# Minibinder substitutions against a molybdopterin synthase sulfur carrier subunit

The target is the molybdopterin synthase sulfur carrier subunit from Gammaproteobacteria.

Target sequence: MRKRAGKAETGVHKDNSITILFFAKLRDELGVAEYQMAVDDELQSISDVKERLVSQGVQWQNSLADSGVMCAVNQEMVADDAKVKSGDEVAFFPPVTGG

Starting binder: SEEARKREFRKFLIVFIKLAKKILKKLKKAGDDEKKIEKLLKFFNSHLDNFAELFKDFGDEKIIEALKEKPKTKKELKESIKKKIKAFEEKLKQ

This is the structural model for those sequences.
Amino acid sequence: MRKRAGKAETGVHKDNSITILFFAKLRDELGVAEYQMAVDDELQSISDVKERLVSQGVQWQNSLADSGVMCAVNQEMVADDAKVKSGDEVAFFPPVTGG
Amino acid sequence: SEEARKREFRKFLIVFIKLAKKILKKLKKAGDDEKKIEKLLKFFNSHLDNFAELFKDFGDEKIIEALKEKPKTKKELKESIKKKIKAFEEKLKQ
């Protein structure tokens, strides 16, 4: 189905998505600085965001599964149960390494 | 790119400022509850380490020096938070 100018095969549009940013070694490990994720009925919290990201493979799972990985929504540090909505900026930061 | 690094630097400043303000608000609400104060001390100091790592490659000595100072008491925590917010906000204006 060709569904208008937004193209169905991308599945992501600015007005109905969140922007995910990866910083420091997370960016380097993943090879991705920015990621657009479509918002739908099943995407309600940071836990849901993480679940979708780690489902992409072992590299994502290894980088994001560490309990020390920090998250901010709209530049405010949050816990995994924090809600997300269309237009939010979600940032992931690496944990403090053994020091 | 230089523009991307500059945006990243400013985002880190803003995230820290918001975090520090939230901790200061919680510290005021905690009053003399030593258990809550200890948790806030540990929480803040852990984040100082996190942000020191995030900032180490930007070459800003003033920010790095501010992040290295770690409070050990309730009085020191309140003063440290205020001082760090001021330094970070001043950097944002530049």
């Amino acid at each position: 189905m060709r569904k208008r100018a937004g193209k169905a095969e991308t599945g992501v549009h600015k007005d109905n998505s969140i922007t995910i940013l990866f910083f420091a070694k997370l960016r380097d490990e993943l090879g991705v600085a920015e990621y657009q994720m479509a918002v739908d009925d099943e995407l309600q919290s940071i836990s849901d965001v993480k679940e979708r990201l780690v489902s992409q493979g072992v590299q994502w799972q290894n980088s994001l599964a560490d309990s020390g990985v920090m998250c901010a929504v709209n530049q405010e540090m949050v816990a995994d149960d924090a809600k997300v909505k269309s237009g939010d900026e979600v940032a992931f930061f690496p944990p403090v390494t053994g020091g | 790119s230089e523009e991307a690094r500059k945006r990243e630097f400013r985002k880190f400043l803003i995230v820290f400022i918001k975090l520090a303000k939230k901790i200061l608000k919680k510290l005021k609400k905690a009053g003399d509850d030593e258990k809550k104060i200890e948790k806030l001390l540990k929480f803040f100091n852990s984040h100082l380490d996190n942000f020191a790592e995030l900032f180490k490659d930007f070459g800003d000595e003033k920010i790095i020096e501010a992040l290295k100072e770690k409070p050990k008491t309730k009085k020191e925590l309140k003063e440290s938070i205020k001082k760090k917010i001021k330094a970070f906000e001043e950097k944002l204006k530049q």

All structures and effects on binding here are computed, not measured, and reflect how a prediction judges each interface.

## K18->Y and F43->K

Problem: How does the starting binder fare with K18->Y in helix 1 and F43->K in helix 2?

Solution: Predicted binding is reduced, and the parent sequence stays. K18 hydrogen-bonds to the backbone of target N74 and lies against Q75 and E76, while F43 makes no lasting contact. The mutant cannot be placed reliably, so the cause is unclear.

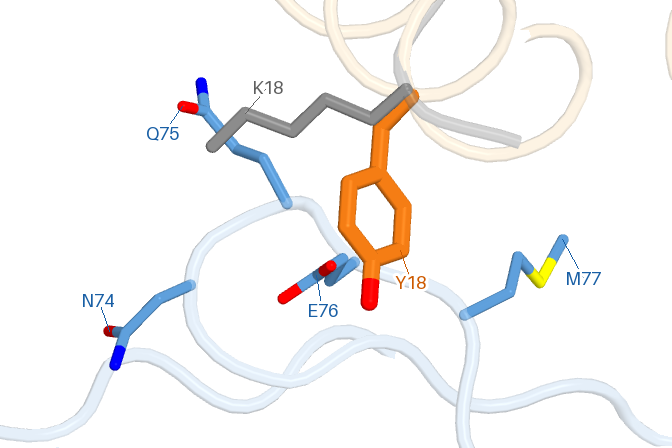
K18->Y overlaid on the earlier pose near target N74, Q75, E76 and M77, with the old side chain gray, the new one orange and target residues blue. Throughout, dashed lines are the polar contacts of just the one model drawn; a bond that most other predictions lack is treated as absent in the text.

## K11->Y

Problem: What does K11->Y do in helix 1?

Solution: Predicted binding is greatly improved, and the mutant becomes the parent sequence. Lysine touches target L21 and F23 and forms a salt bridge with E89. Tyrosine keeps L21 and F23, adds Q75, A91 and F93, and hydrogen-bonds to E89. Its ring probably covers this largely nonpolar strand surface better while still offering the acid a partner. Binder E8 also gains a hydrogen bond to the target's A24 backbone.

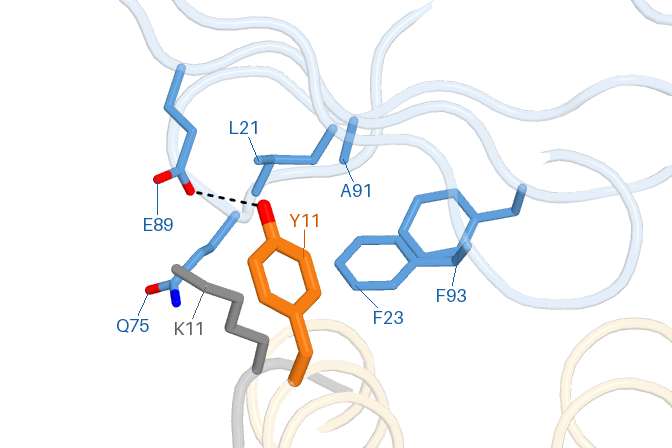
K11->Y with target L21, F23, Q75, E89, A91 and F93.

## V15->L and H47->I

Problem: What follows from V15->L in helix 1 with H47->I in helix 2?

Solution: The calculation strongly disfavors the pair. Leucine adds target E76 and F93 to valine's contacts with Q75 and M77, while isoleucine loses histidine's faint touch on M70 and M77. Binder Y11 loses target F93 and its bond to E89, which may explain the decline, though neither substitution is isolated.

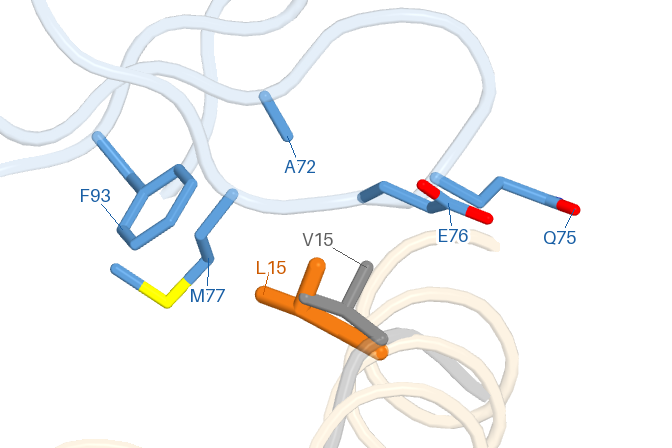
V15->L with target A72, Q75, E76, M77 and F93.

## V15->L and K18->Y

Problem: How do V15->L and K18->Y behave together?

Solution: Predicted binding is improved, and both enter the parent sequence. The pose shifts: L15 meets target M70, M77, F93 and V96, and Y18 lies on M70 and M77 in place of lysine's hydrogen bond to Q75. Binder R7 gains a salt bridge with target E34. Larger hydrophobic side chains plausibly suit the methionines, but each substitution appeared earlier in a disfavored mutant, so context seems to matter.

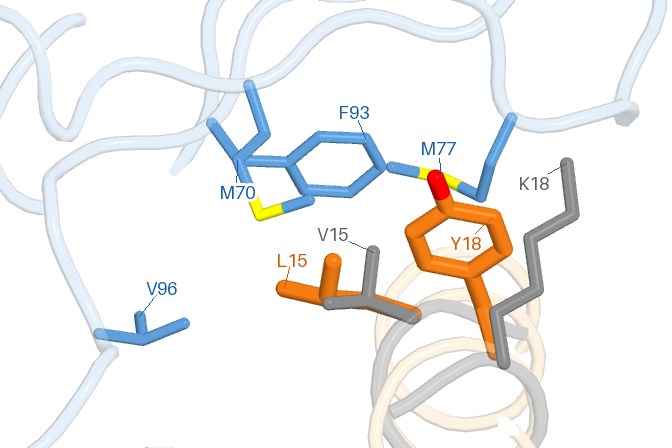
V15->L and K18->Y near target M70, M77, F93 and V96, with the old binder overlaid on the new pose.

## E8->D and Y18->F

Problem: What happens with E8->D and Y18->F, both in helix 1?

Solution: This mutant is disfavored by the calculation. The shorter aspartate keeps target F23 and the R27 salt bridge but loses the hydrogen bond to the A24 backbone. F18 keeps target M77 but loses M70. Either loss could be responsible.

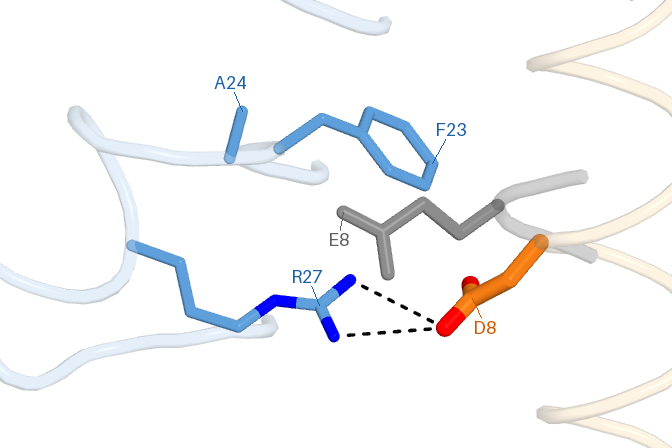
E8->D with target F23, A24 and R27.

## Y11->L and L54->M

Problem: How does Y11->L fare alongside L54->M in helix 2?

Solution: Predicted binding is sharply reduced. L11 retains target F23, Q75 and F93 but gives up L21, A91 and E89, hydrogen bond included. M54 loses leucine's marginal contact with target A24 and V96. The missing ring and hydroxyl are the likelier cause, although the substitutions are not separated.

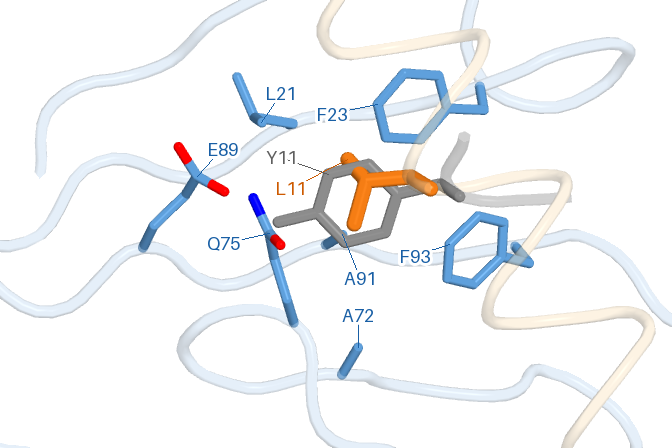
Y11->L with target L21, F23, A72, Q75, E89, A91 and F93.

## F51->Y

Problem: What is the effect of F51->Y in helix 2?

Solution: Predicted binding is essentially unchanged, so the parent sequence is kept. Phenylalanine rests on target V96, which tyrosine only grazes. New contacts from binder F12 to target A24 and binder H47 to target V96 may compensate.

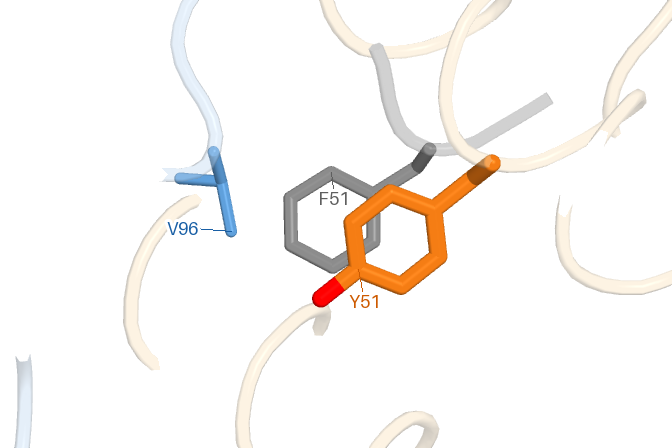
F51->Y with target V96.

## E8->Y

Problem: How does the interface respond to E8->Y?

Solution: It is heavily disfavored by the calculation. Tyrosine still touches target F23, but the R27 salt bridge and A24 backbone bond disappear. A neutral ring apparently cannot replace a carboxylate beside this arginine.

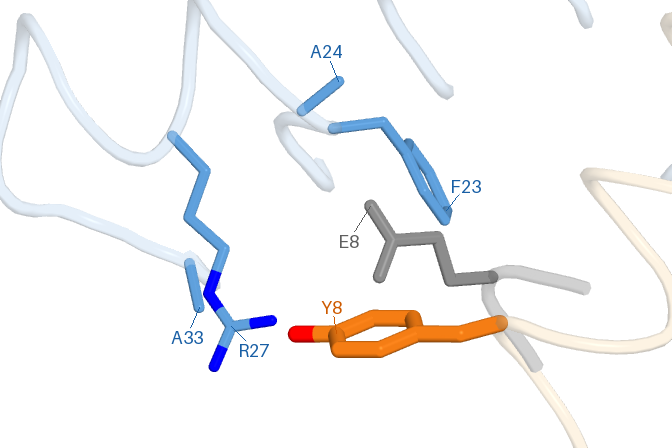
E8->Y with target F23, A24, R27 and A33.

## Y11->W and F43->H

Problem: What comes of Y11->W with F43->H?

Solution: Predicted binding is much reduced. Tryptophan covers much the same surface, trading target L21 for A72, but makes no hydrogen bond to E89. H43 loses only a glancing contact with target G99. This suggests that aromatic bulk is insufficient at position 11, though F43->H may contribute.

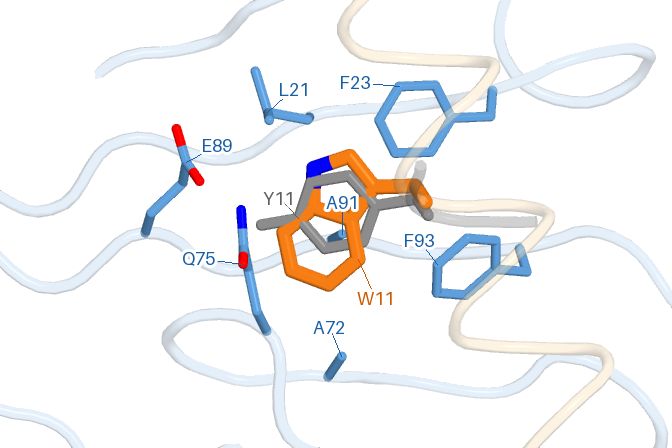
Y11->W with target L21, F23, A72, Q75, E89, A91 and F93.

## E8->Q

Problem: What does E8->Q do on its own?

Solution: The calculation disfavors it by a wide margin. Glutamine keeps target F23 but loses the polar links to R27 and A24. Because it is nearly glutamate's size, the missing charge is the likely reason.

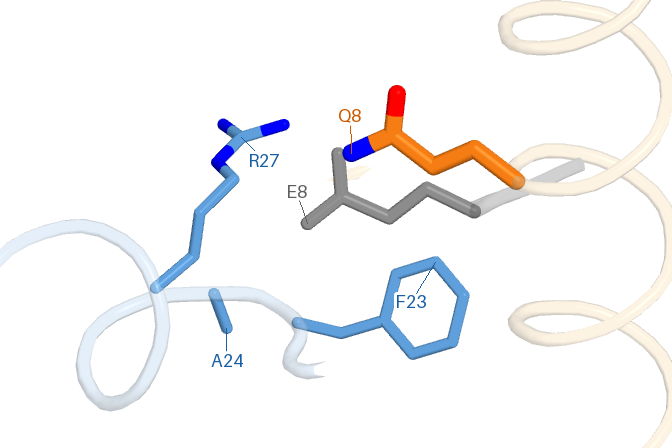
E8->Q with target F23, A24 and R27.

## Y11->F

Problem: How does Y11->F compare with the parent sequence?

Solution: Predicted binding is greatly reduced. Phenylalanine touches the same target residues as tyrosine but cannot hydrogen-bond to E89. This isolates the hydroxyl and implies that its bond matters, in line with the leucine and tryptophan mutants.

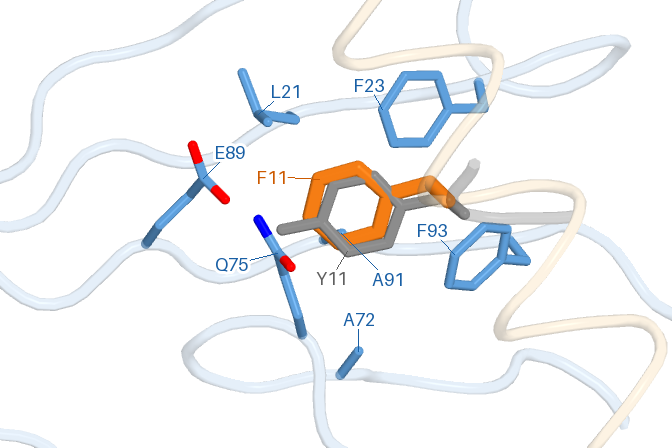
Y11->F with target L21, F23, A72, Q75, E89, A91 and F93.

## E8->Q and L54->A

Problem: What results when E8->Q is combined with L54->A?

Solution: The pair is strongly disfavored by the calculation. Q8 again lacks the links to target R27 and A24, A54 makes no stable contact, and binder F12 loses target F23 and F93. E8->Q alone already causes a large predicted loss, so little can be learned about alanine.

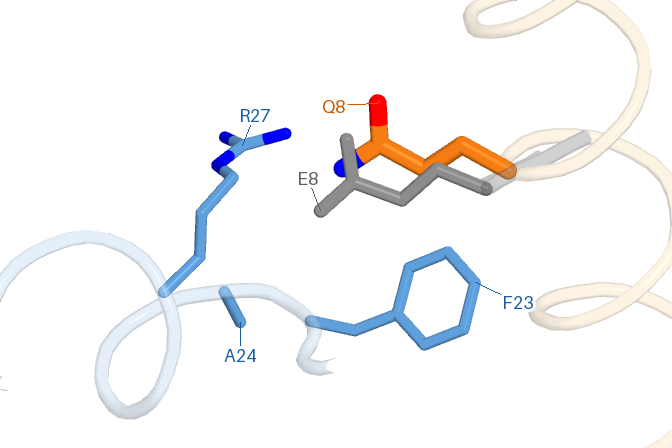
E8->Q with target F23, A24 and R27.

## N50->S and L54->I

Problem: How do N50->S and L54->I affect the binder from helix 2?

Solution: Predicted binding is improved, and both join the parent sequence. Like asparagine, serine touches target V96 and hydrogen-bonds to its backbone. I54 only brushes V96. Binder F12 gains target A24, while binder Y11 loses target L21. These small differences do not clearly explain the gain.

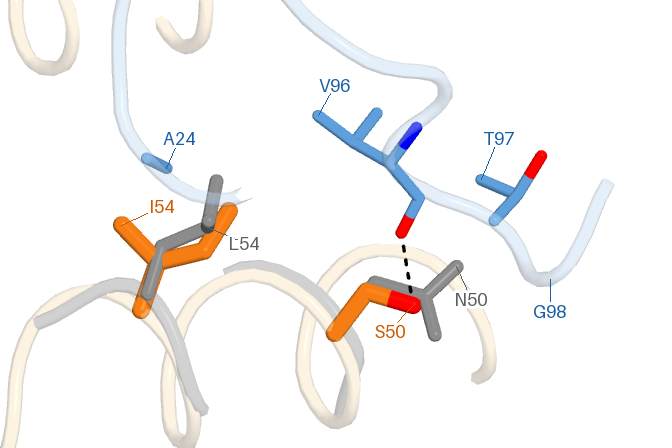
N50->S and L54->I with target A24, V96, T97 and G98.

## I14->A and F51->L

Problem: What about I14->A in helix 1 with F51->L in helix 2?

Solution: The calculation disfavors this mutant. Isoleucine sits against target Q75 and M77, which alanine scarcely reaches, while L51 preserves the contact with target V96. Thinner packing at position 14 is a plausible but unisolated cause.

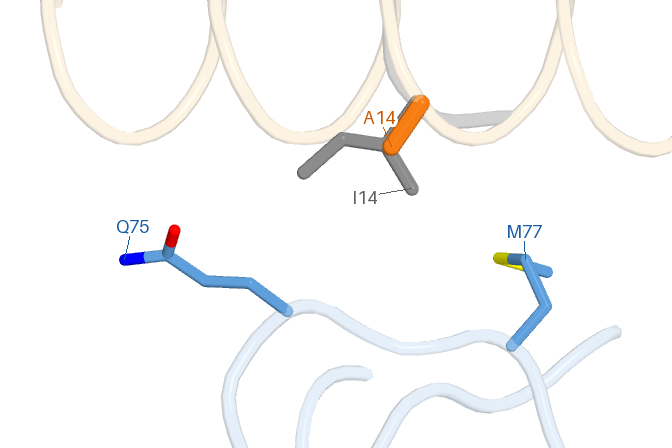
I14->A with target Q75 and M77.

## E8->A and R10->Q

Problem: What do E8->A and R10->Q do together in helix 1?

Solution: Predicted binding is markedly reduced. A8 keeps only target F23, and position 10 skims target Q75 before and after. Binder R7 also loses target L21 and its E34 salt bridge. The result fits the other mutants lacking an acid at position 8, though R10->Q may play a part.

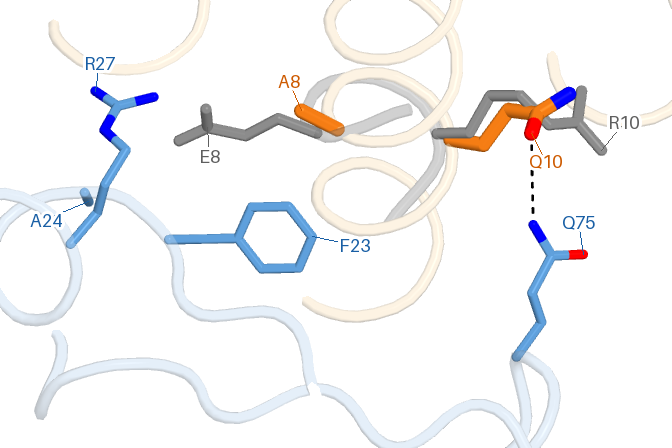
E8->A and R10->Q with target F23, A24, R27 and Q75.

## L15->A and F51->R

Problem: How does L15->A fare with F51->R?

Solution: The combination is strongly disfavored by the calculation. A15 keeps target M77 and F93 but loses M70, as binder L19 also does. R51 only skirts target P94, P95 and V96, and binder S50 loses its bond to the V96 backbone. A smaller side chain and a new charge could each suit these nonpolar surfaces poorly.

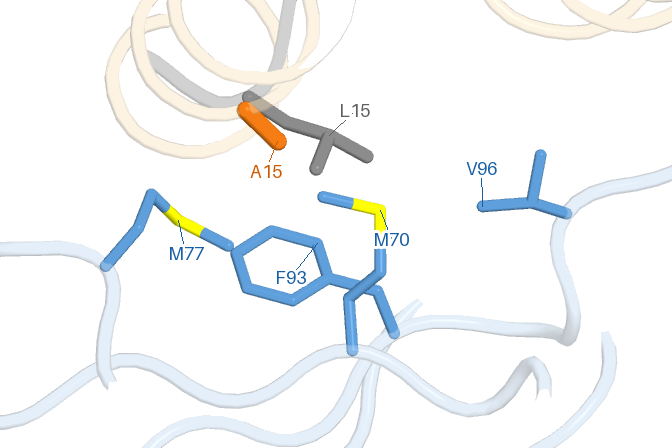
L15->A with target M70, M77, F93 and V96.

## What the predictions favor

The best design carries K11->Y, V15->L, K18->Y, N50->S and L54->I. Its interface is modelled confidently, and its predicted binding is far better than the starting binder's.

Final binder: SEEARKREFRYFLILFIYLAKKILKKLKKAGDDEKKIEKLLKFFNSHLDSFAEIFKDFGDEKIIEALKEKPKTKKELKESIKKKIKAFEEKLKQ

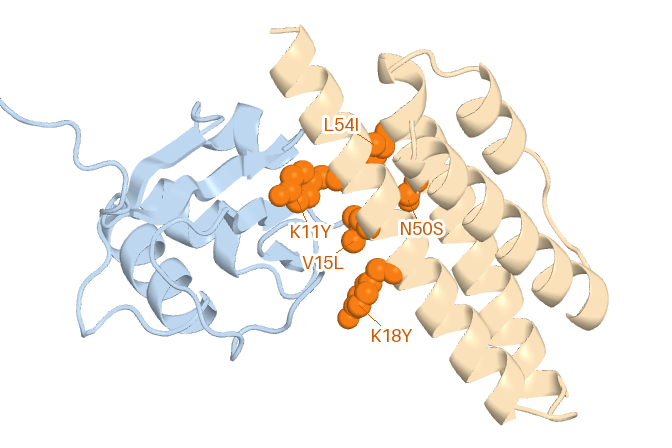
The final complex, with the target pale blue, the binder pale orange and side chains that differ from the start as orange spheres.

Helix 1 carries most of the interface. The clearest predicted preferences are glutamate at binder position 8, reaching target R27 and the A24 backbone, and tyrosine at 11, covering target F23, A91 and F93 while bonding to E89. Binder R7 adds salt bridges with target E34 and E89, and binder F12 lies on target F23, A24 and F93.

Sizeable hydrophobic side chains appear to suit binder positions 14, 15 and 18, around target M70 and M77, though that evidence comes from paired substitutions. In helix 2, the best design meets target V96 with a small hydrogen-bonding residue at 50 and a ring at 51, where phenylalanine and tyrosine fare alike.

Above all, the predictions argue against removing the charge at position 8 or the hydroxyl at 11. More tentatively, they disfavor alanine at 14 or 15 and arginine at 51.